The target is a carrier domain-containing protein from Actinomycetes: MTELTLTELTDILRECAGEDEALTDYEGDVGEAELESLGYDSLALMEAASRVKREYGVELSDGGLAEIRTLHQFVTAVNEHLASAAAGRAG

The starting binder is an antibody Fv: VH: EVQLEESGPELVRPGTSVKISCKASGYSLTYLYLGWVKQRPGHGFEWIGDISLYDGYTTNNEKFRGKAILTADTSSSTAYMQLSSLTSEDSAVYFCARKSFIIAGLDYWGQGTSVTVSS VL: DIVLTQAAFSNPVTLGASASISCRSSKSLLNIFGVNLLYWYLQKPGQSPQLLIYQASNRASGAPDRFSGSGSGTDFTLRISRVEAEDVGVYYCAQSDQGLLTFGGGTKLEIK

This is the structural model for those sequences.
């Protein structure tokens, strides 16, 4: 079972948003920063979710995307889906 | 699945504090979010907040600012809620429940902890 | 704040009949992705709440197939076909708009 890390997510977001100085300039735990404060809107989240689907095989629902406010929550949502898929297969 | 076991009933005096717990067990606990919900007879359910068992990140209902403090011990997969300055209005059953980002809501619930604040 | 309104009691139903429980929201629960963030819970006597329906119409794992949810925006309905004795309890709607949860007052299902 492959786990998404915060670093991997920030790499994906950097690629989705192009050059984004807010993430690079953030002081503190970037995982706790509000996505909107980092300059990521719902379109950026949808693009990142599309990249995650391609790379990790996880499809985040629109209901799940609506609950995500921070990078930490994004990582948590992806890994919840990965764990759920593993539980179904490992049985 | 995920199983949630809450601490036992509490009978406490007004003006004191109480700390109750919710221990998670089962499959894949690393990225678990736990929510806390208050149920009083005749008043329905009130959401208090959520906490991550990975790093303690919280989302809190402003109504409970200064009343409820959420913490976690990630090594034991246990969330805690401390209620302070207790009054009779804090007498309730307090549930913990898993917040799932798949459904964007609470799916698995603990058995509840009864807190009774004696007058 | 979003207010969810439910009648406190359903009409008593005969075993095997159908029942409907309504929930009305003070604000649309349809999010920008077109998903209704409304949930249905059953609390049986002496038990913890059990999730039945998530996001208005999806049946939760473990919920019997006689439970179904419908509605959108501000008006939602839980339908129970072929009511059984084990369905007795209080049914709550809940919403999670912006991660902030609120609950309806609950509707008690009674069997005559």
């Amino acid at each position: 079972m492959t786990e998404l890390t915060l670093t991997e997510l920030t790499d994906i977001l950097r690629e989705c948003a192009g050059e984004d100085e807010a993430l690079t300039d953030y002081e503190g735990d970037v995982g706790e920063a509000e996505l909107e404060s980092l300059g990521y809107d719902s379109l950026a989240l949808m693009e990142a979710a599309s990249r995650v689907k391609r790379e990790y095989g996880v499809e985040l629902s629109d209901g799940g995307l609506a609950e995500i406010r921070t990078l930490h929550q994004f990582v948590t949502a992806v890994n919840e889906h990965l764990a759920s898929a593993a539980a179904g297969r490992a049985g | 699945e995920v199983q949630l076991e809450e601490s036992g009933p509490e009978l406490v005096r007004p003006g004191t504090s109480v700390k109750i717990s919710c221990k998670a067990s089962g499959y894949s606990l690393t990225y678990l979010y736990l929510g806390w919900v208050k149920q009083r007879p005749g008043h329905g359910f009130e959401w208090i907040g959520d906490i991550s068992l990975y790093d303690g990140y919280t989302t809190n209902n402003e109504k409970f600012r200064g009343k409820a403090i959420l913490t976690a011990d990630t090594s034991s997969s246990t969330a805690y809620m401390q209620l302070s300055s207790l009054t009779s209005e804090d007498s309730a059953v307090y549930f913990c429940a898993r917040k799932s980002f798949i459904i964007a809501g609470l799916d698995y619930w603990g058995q509840g902890t009864s807190v009774t604040v004696s007058s | 704040d979003i207010v969810l309104t439910q009648a406190a009691f359903s009409n008593p139903v005969t075993l095997g009949a159908s029942a409907s429980i309504s929930c009305r929201s003070s604000k649309s629960l349809l999010n920008i992705f077109g998903v209704n963030l409304l949930y249905w819970y059953l609390q049986k006597p002496g038990q913890s709440p059990q999730l039945l329906i998530y996001q208005a119409s999806n049946r939760a794992s473990g919920a019997p197939d006689r439970f179904s949810g419908s509605g959108s925006g501000t008006d939602f309905t839980l339908r129970i076909s072929r009511v059984e004795a084990e369905d007795v309890g209080v049914y709550y709607c809940a919403q999670s708009d912006q991660g902030l949860l609120t609950f309806g007052g609950g509707t008690k299902l009674e069997i005559k």

Numbering runs sequentially along each chain. Binder residues are labelled heavy or light, and all others belong to the target. Every structure and binding effect described here is computed rather than measured.

The site is mostly helical and rich in acids. Heavy CDR1 and CDR3 lie along the helix bearing H72, T76 and E80, with CDR3 also reaching E67. Heavy CDR2 sits by E32 and H72. Light CDR1 covers a patch around M46, L65 and A66, and light CDR3 meets the loop residue R69.

## Trial 1: heavy D55Y

Heavy D55, in CDR2, hydrogen-bonds to H72 but lies near the negative charge of E32. The heavy D55Y variant is predicted to gain a great deal of affinity and becomes the baseline.

The tyrosine rests against L6 and H72, while heavy Y57 gains contact with G31 and a hydrogen bond to D29. Better packing and less repulsion probably outweigh the lost bond to H72.

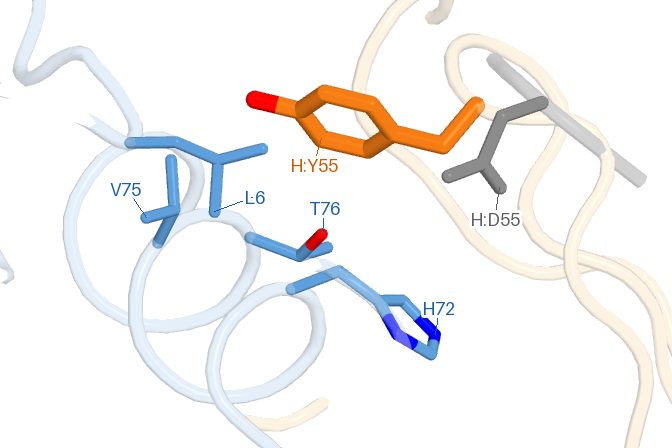
Heavy D55Y, with the old side chain gray, the new one orange, and target residues L6, H72, V75 and T76 blue. Dashes in these pictures mark polar contacts in a single prediction; the text follows the consensus of the predictions, so the two can differ.

## Trial 2: heavy L29F/F101Y

Heavy L29, in CDR1, has no lasting target contact. Heavy F101, in CDR3, lies against Q73, T76 and A77, its backbone bonded to E80. The predicted effect of heavy L29F/F101Y: a large impairment.

Heavy F29 reaches E80 and A83, but heavy Y101 loses T76, and heavy D107 ends up near E80. That repulsion may contribute, though neither mutation can be singled out.

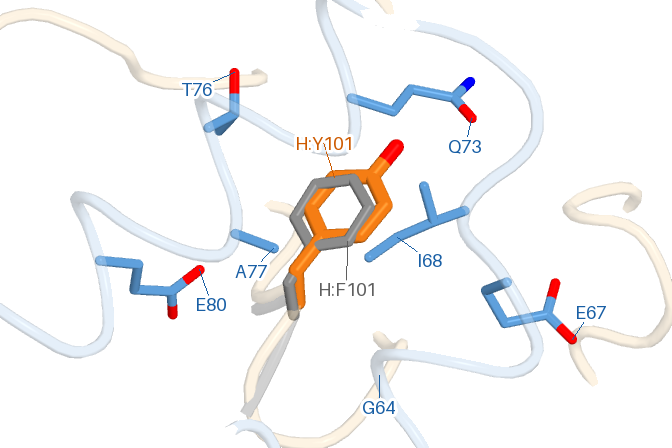
Heavy F101Y among E67, Q73, T76, A77 and E80.

## Trial 3: heavy F101Y/light F33M

The same tyrosine now comes with a change at light F33, which covers M46, D62, L65 and A66. This pair is predicted to weaken the interaction.

Heavy Y101 adds a hydrogen bond to Q73, but light M33 lets go of M46 and L65. A flexible methionine may cover this hydrophobic patch less well than a ring.

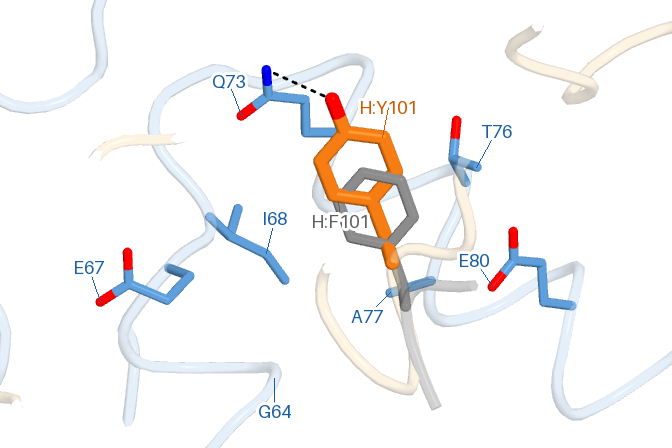
Heavy F101Y beside Q73, T76 and A77.

## Trial 4: heavy I102H/light F33D

Heavy I102 touches E80 and H81 and bonds to S61 through its backbone, while light F33 occupies the M46 patch. Carrying both mutations, the modelled complex appears far less stable than the baseline.

No reliable binding arrangement emerges. Placing aspartate on a hydrophobic patch beside D62 is one plausible cost.

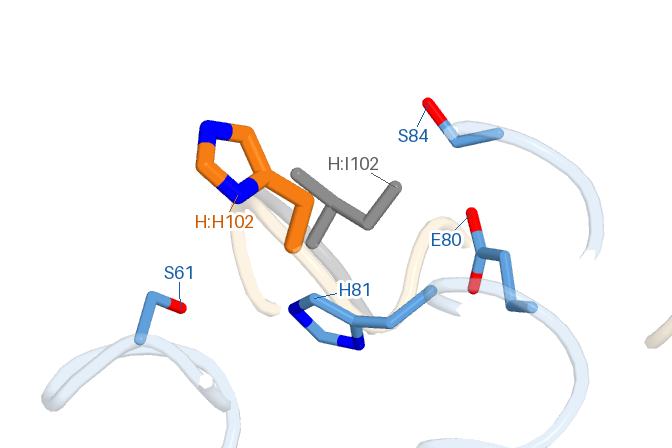
Heavy I102H laid onto the earlier design's pose, near S61, E80 and H81.

## Trial 5: heavy Y57H/F101L

Heavy Y57 bonds to D29 and touches G31, E32 and H72, and heavy F101 leans on Q73, T76 and A77. Against the baseline, this variant loses heavily on predicted affinity.

Its placement on the target is uncertain. Shrinking both aromatic side chains may remove too much packing.

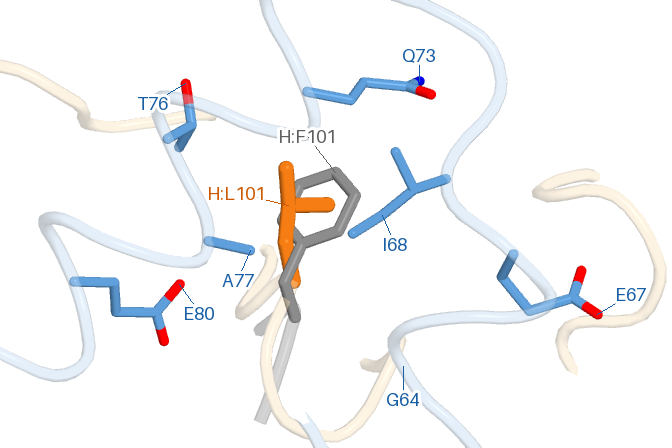
Heavy F101L with Q73, T76, A77 and E80.

## Trial 6: heavy L32R

Heavy L32, in CDR1, does not consistently touch the target. What heavy L32R produces is much weaker predicted binding.

The arginine forms a salt bridge with E80, but heavy R98 loses its own bridge to that residue. The mutation seems merely to swap partners, perhaps disturbing the loop as it does so.

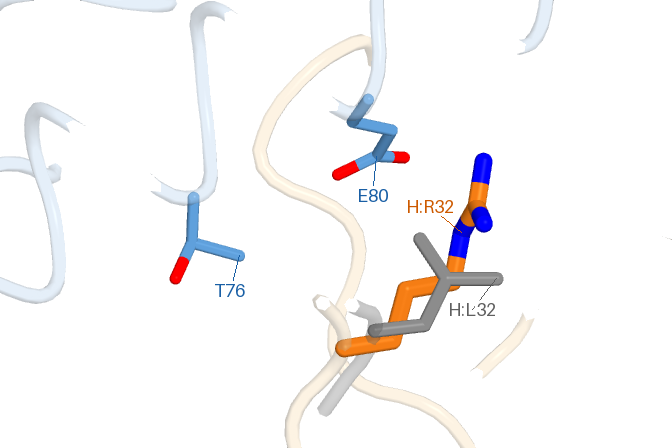
Heavy L32R near T76 and E80.

## Trial 7: heavy S100F

Heavy S100, in CDR3, hydrogen-bonds to E80. The heavy S100F variant suffers a large loss of predicted affinity.

The complex cannot be modelled with confidence. Phenylalanine lacks the serine's hydroxyl and probably crowds the space beside E80.

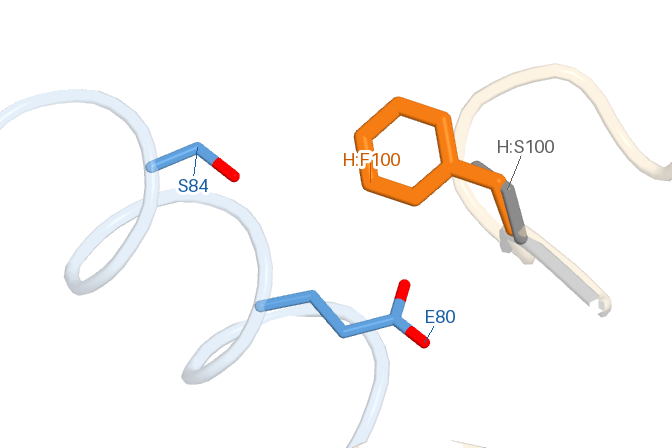
Heavy S100F near E80 and S84.

## Trial 8: heavy I102V/light S96H

Heavy I102 contacts S61, E80 and H81, while light S96, in CDR3, only grazes E67. The forecast for this pair on the target: probable impairment.

The valine keeps E80 and H81 but loses the backbone bond to S61, and the histidine gets no better hold on E67. The lost bond may account for the decline.

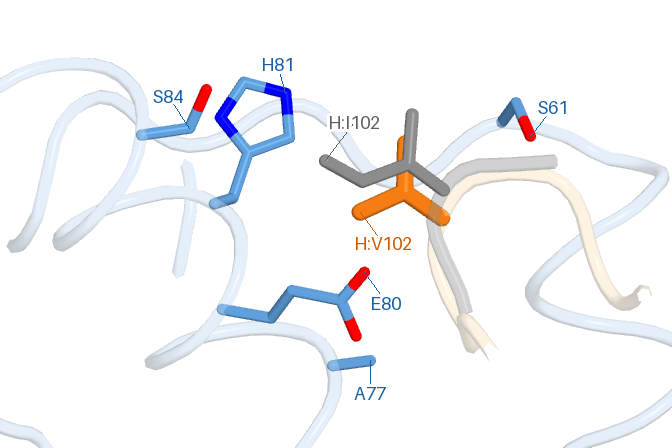
Heavy I102V with S61, E80 and H81.

## Trial 9: heavy K99Y/I102P

In this baseline, heavy K99 has no regular partner on the target, while heavy I102 spans S61, E80 and H81. The thing to know about these CDR3 mutations is that they greatly weaken the predicted interaction.

There is no dependable pose to inspect. Proline restricts the backbone and removes its NH group, which could reshape the loop.

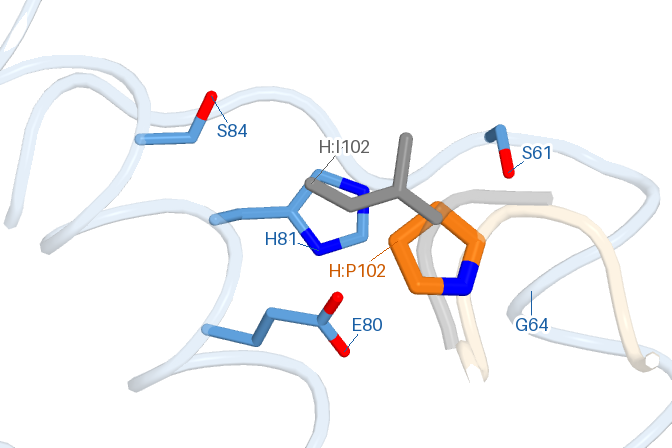
Heavy I102P laid onto the earlier design's pose, near S61, E80 and H81.

## Trial 10: heavy F101M/I102N

Together, heavy F101 and heavy I102 cover the helix face from Q73 to H81. With both replaced, the computed complex looks far less stable than the baseline.

Where the variant sits is unclear. Losing a ring and making its neighbor polar likely erodes the loop's hydrophobic surface.

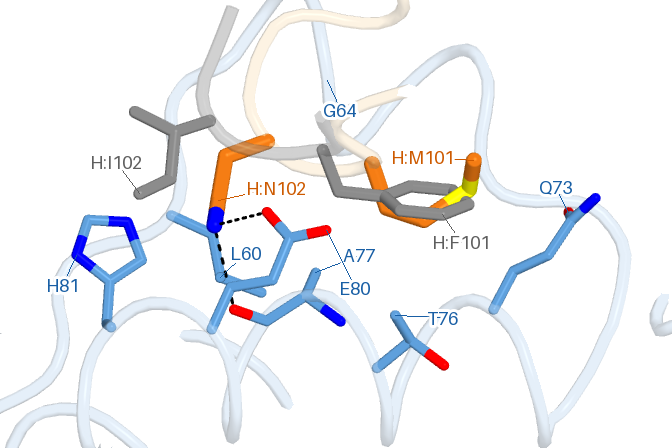
Heavy F101M/I102N along Q73, T76, A77, E80 and H81.

## Trial 11: heavy Y57R

Heavy Y57 lies among D29, G31, E32 and H72. The heavy Y57R variant loses to the baseline by a wide margin in predicted affinity.

The nearby acids might seem to invite arginine, but no convincing complex results, so contacts cannot explain the loss.

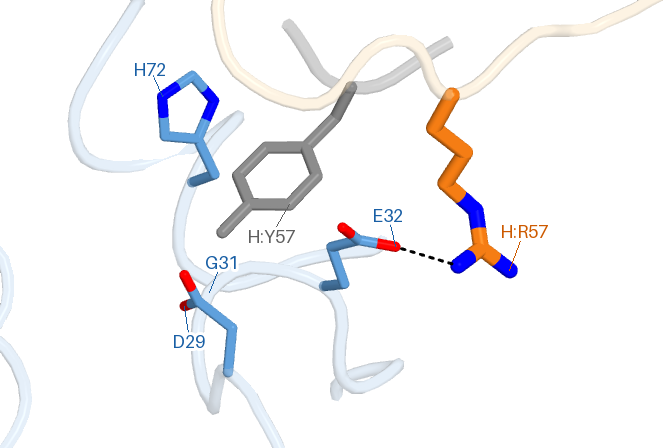
Heavy Y57R with D29, G31, E32 and H72.

## Trial 12: heavy Y31L/Y57D

Heavy Y31, in CDR1, touches N79, and heavy Y57 bonds to D29 beside E32 and H72. This pair produces tighter predicted binding, and both mutations join the baseline.

Heavy L31 touches E80 as well as N79. Heavy D57 hydrogen-bonds to H72, which heavy Y33 releases. Either gain may offset having an acid near E32 and losing the heavy R98 salt bridge to E80.

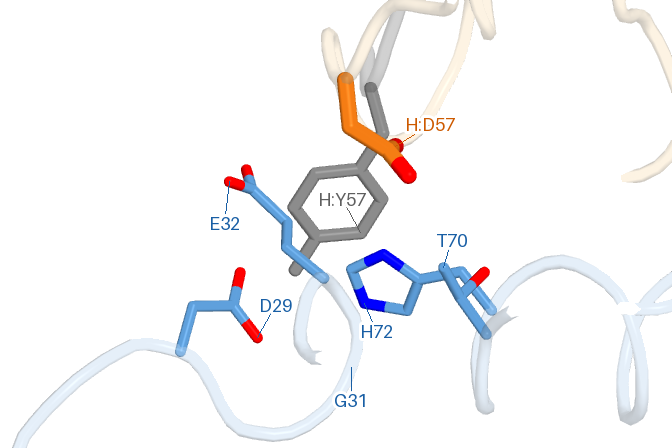
Heavy Y57D with D29, E32, T70 and H72.

## Trial 13: heavy F101Y/light Q98R

Heavy F101 still rests on Q73, T76 and A77. Light Q98, in CDR3, bonds to R69 and, through its backbone, to E67. The variant gains predicted affinity, and both mutations are carried forward.

Heavy Y101 trades T76 for E67, light R98 makes a backbone bond to R69, and heavy A104 reaches G63. Arginine may suit the acidic surroundings, although it forms no salt bridge. Since heavy F101Y also appears in losing pairs, its partner or the changed baseline probably matters.

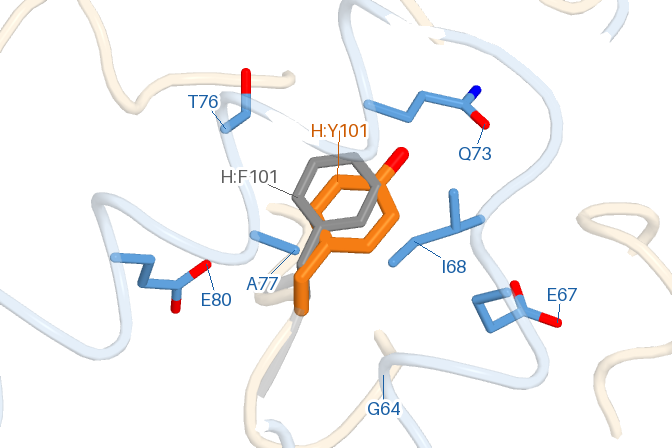
Heavy F101Y with G64, E67, Q73, T76 and A77.

## Trial 14: heavy L31Y/S100F

Heavy L31 touches N79 and E80, and heavy S100 bonds to E80. Carrying heavy L31Y/S100F, the modelled complex appears less stable than the baseline.

The restored tyrosine bonds to E3 and spreads over V75, T76 and N79. However, heavy F100 touches E80 without bonding, and heavy K99 loses the salt bridge to E67 that it has in this baseline. Those polar losses probably outweigh the extra packing.

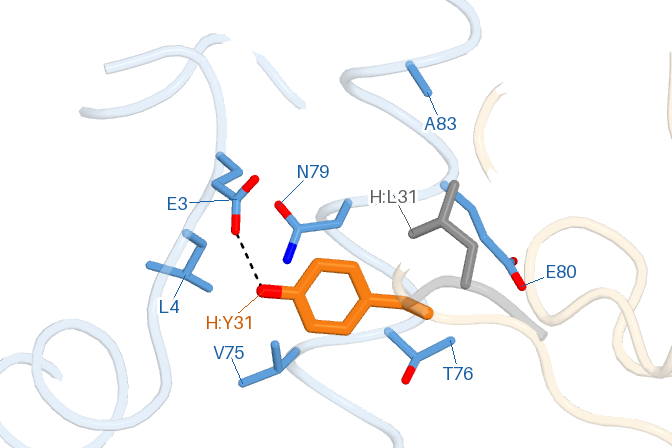
Heavy L31Y with E3, V75, T76, N79 and E80.

## Trial 15: heavy D57E/I102F

Heavy D57 bonds to H72, and heavy I102 sits against E80 and H81. The prediction for enlarging both: a severe impairment.

Heavy E57 bonds to T70, H72 and Q73, while heavy F102 adds contact with L60 and a backbone bond to E80. These richer contacts do not explain the result.

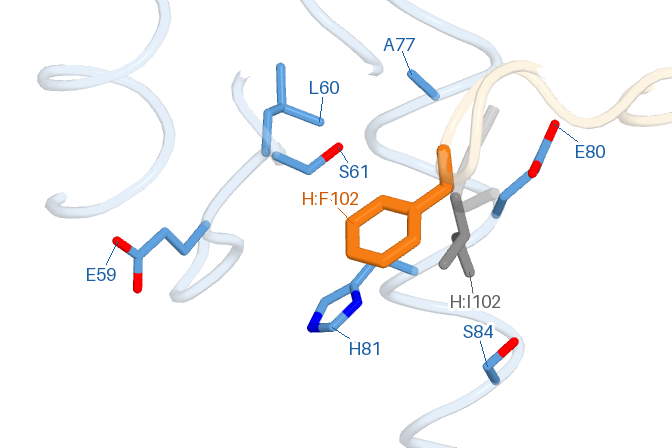
Heavy I102F with L60, S61, E80 and H81.

## Trial 16: heavy L31T/Y55R

Heavy L31 lies against N79 and E80, and heavy Y55 against H72. These mutations are predicted to weaken the interaction sharply.

The threonine only brushes T76 and N79, while the arginine stays on H72. Reduced hydrophobic packing is a likely cost, but either position could be responsible.

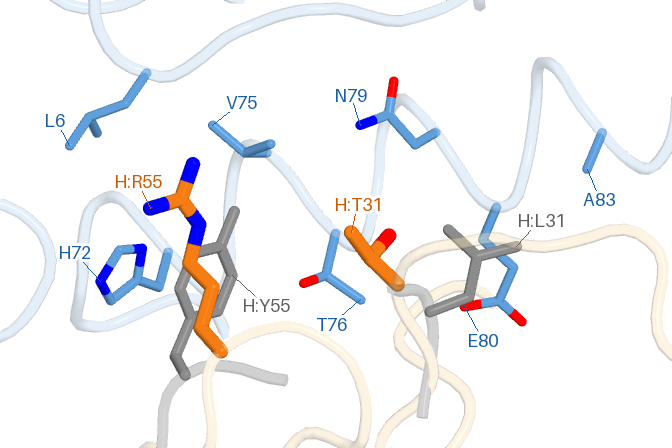
Heavy L31T/Y55R with L6, H72, T76, N79 and E80.

## Trial 17: heavy K99N

Heavy K99 forms a salt bridge with E67. Against the baseline, heavy K99N falls far behind on predicted affinity.

The shorter, neutral asparagine makes no lasting target contact. With no other mutation present, the missing bridge is the likeliest cause.

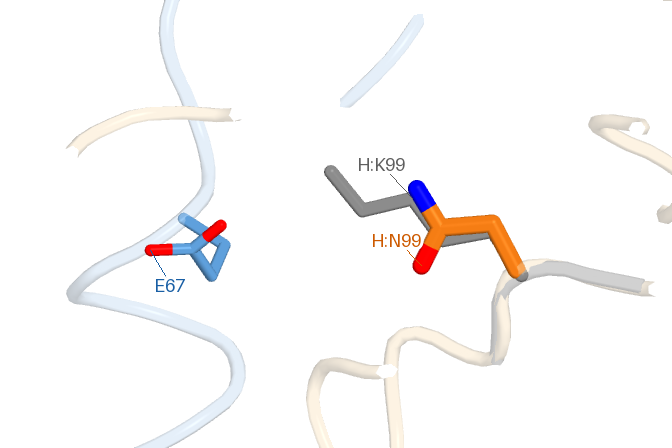
Heavy K99N beside E67.

## Trial 18: heavy K99Y/S100K

Heavy K99 pairs with E67 and heavy S100 with E80. What heavy K99Y/S100K produces is far weaker predicted binding.

The tyrosine only skims the two acids, and the new lysine touches E80 without a salt bridge. Moving the charge one position along apparently replaces neither original interaction.

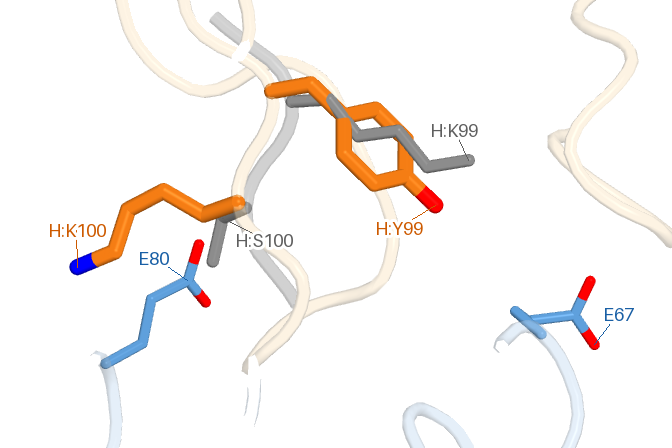
Heavy K99Y/S100K with E67 and E80.

## The final design

The best design comes from trial 13 and carries heavy Y31L/D55Y/Y57D/F101Y and light Q98R. Its interface is modelled with confidence, and it is predicted to bind far better than the starting Fv.

Its sequence is: VH: EVQLEESGPELVRPGTSVKISCKASGYSLTLLYLGWVKQRPGHGFEWIGDISLYYGDTTNNEKFRGKAILTADTSSSTAYMQLSSLTSEDSAVYFCARKSYIIAGLDYWGQGTSVTVSS VL: DIVLTQAAFSNPVTLGASASISCRSSKSLLNIFGVNLLYWYLQKPGQSPQLLIYQASNRASGAPDRFSGSGSGTDFTLRISRVEAEDVGVYYCAQSDRGLLTFGGGTKLEIK

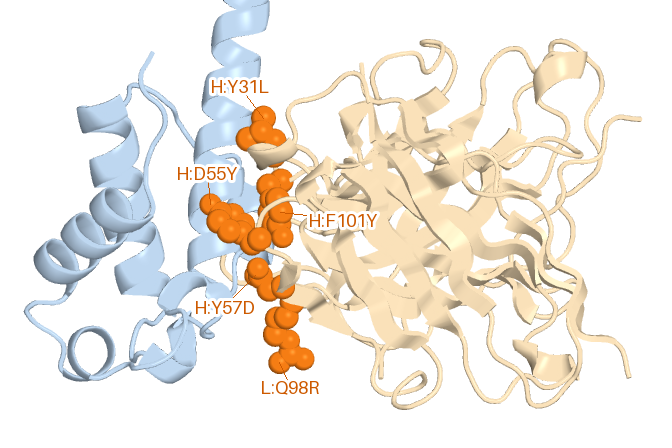
The final complex, with the target pale blue, the binder pale orange, and side chains that differ from the start as orange spheres.

## What this target wants

The predictions favor a heavy CDR3 that engages both E67 and E80: lysine at heavy 99 for the salt bridge, and a small hydrogen-bonding serine at heavy 100. An aromatic ring at heavy 101 and isoleucine at heavy 102 cover the helix beside them. Every replacement of heavy I102 fares worse, though each comes with a second mutation.

Around H72, the clearest predicted gain is tyrosine in place of aspartate at heavy 55. Aspartate at heavy 57 is favored together with leucine at heavy 31. On the light chain, the best design keeps phenylalanine at position 33 over M46, L65 and A66, and takes arginine at position 98 alongside heavy Y101.

The predictions discourage bulk at heavy 100, giving up the aromatic contacts at heavy 101 and light 33, and adding positive charge simply because the target is acidic. They also give little reward for extra contacts that come at the expense of the existing bonds to E67 and E80.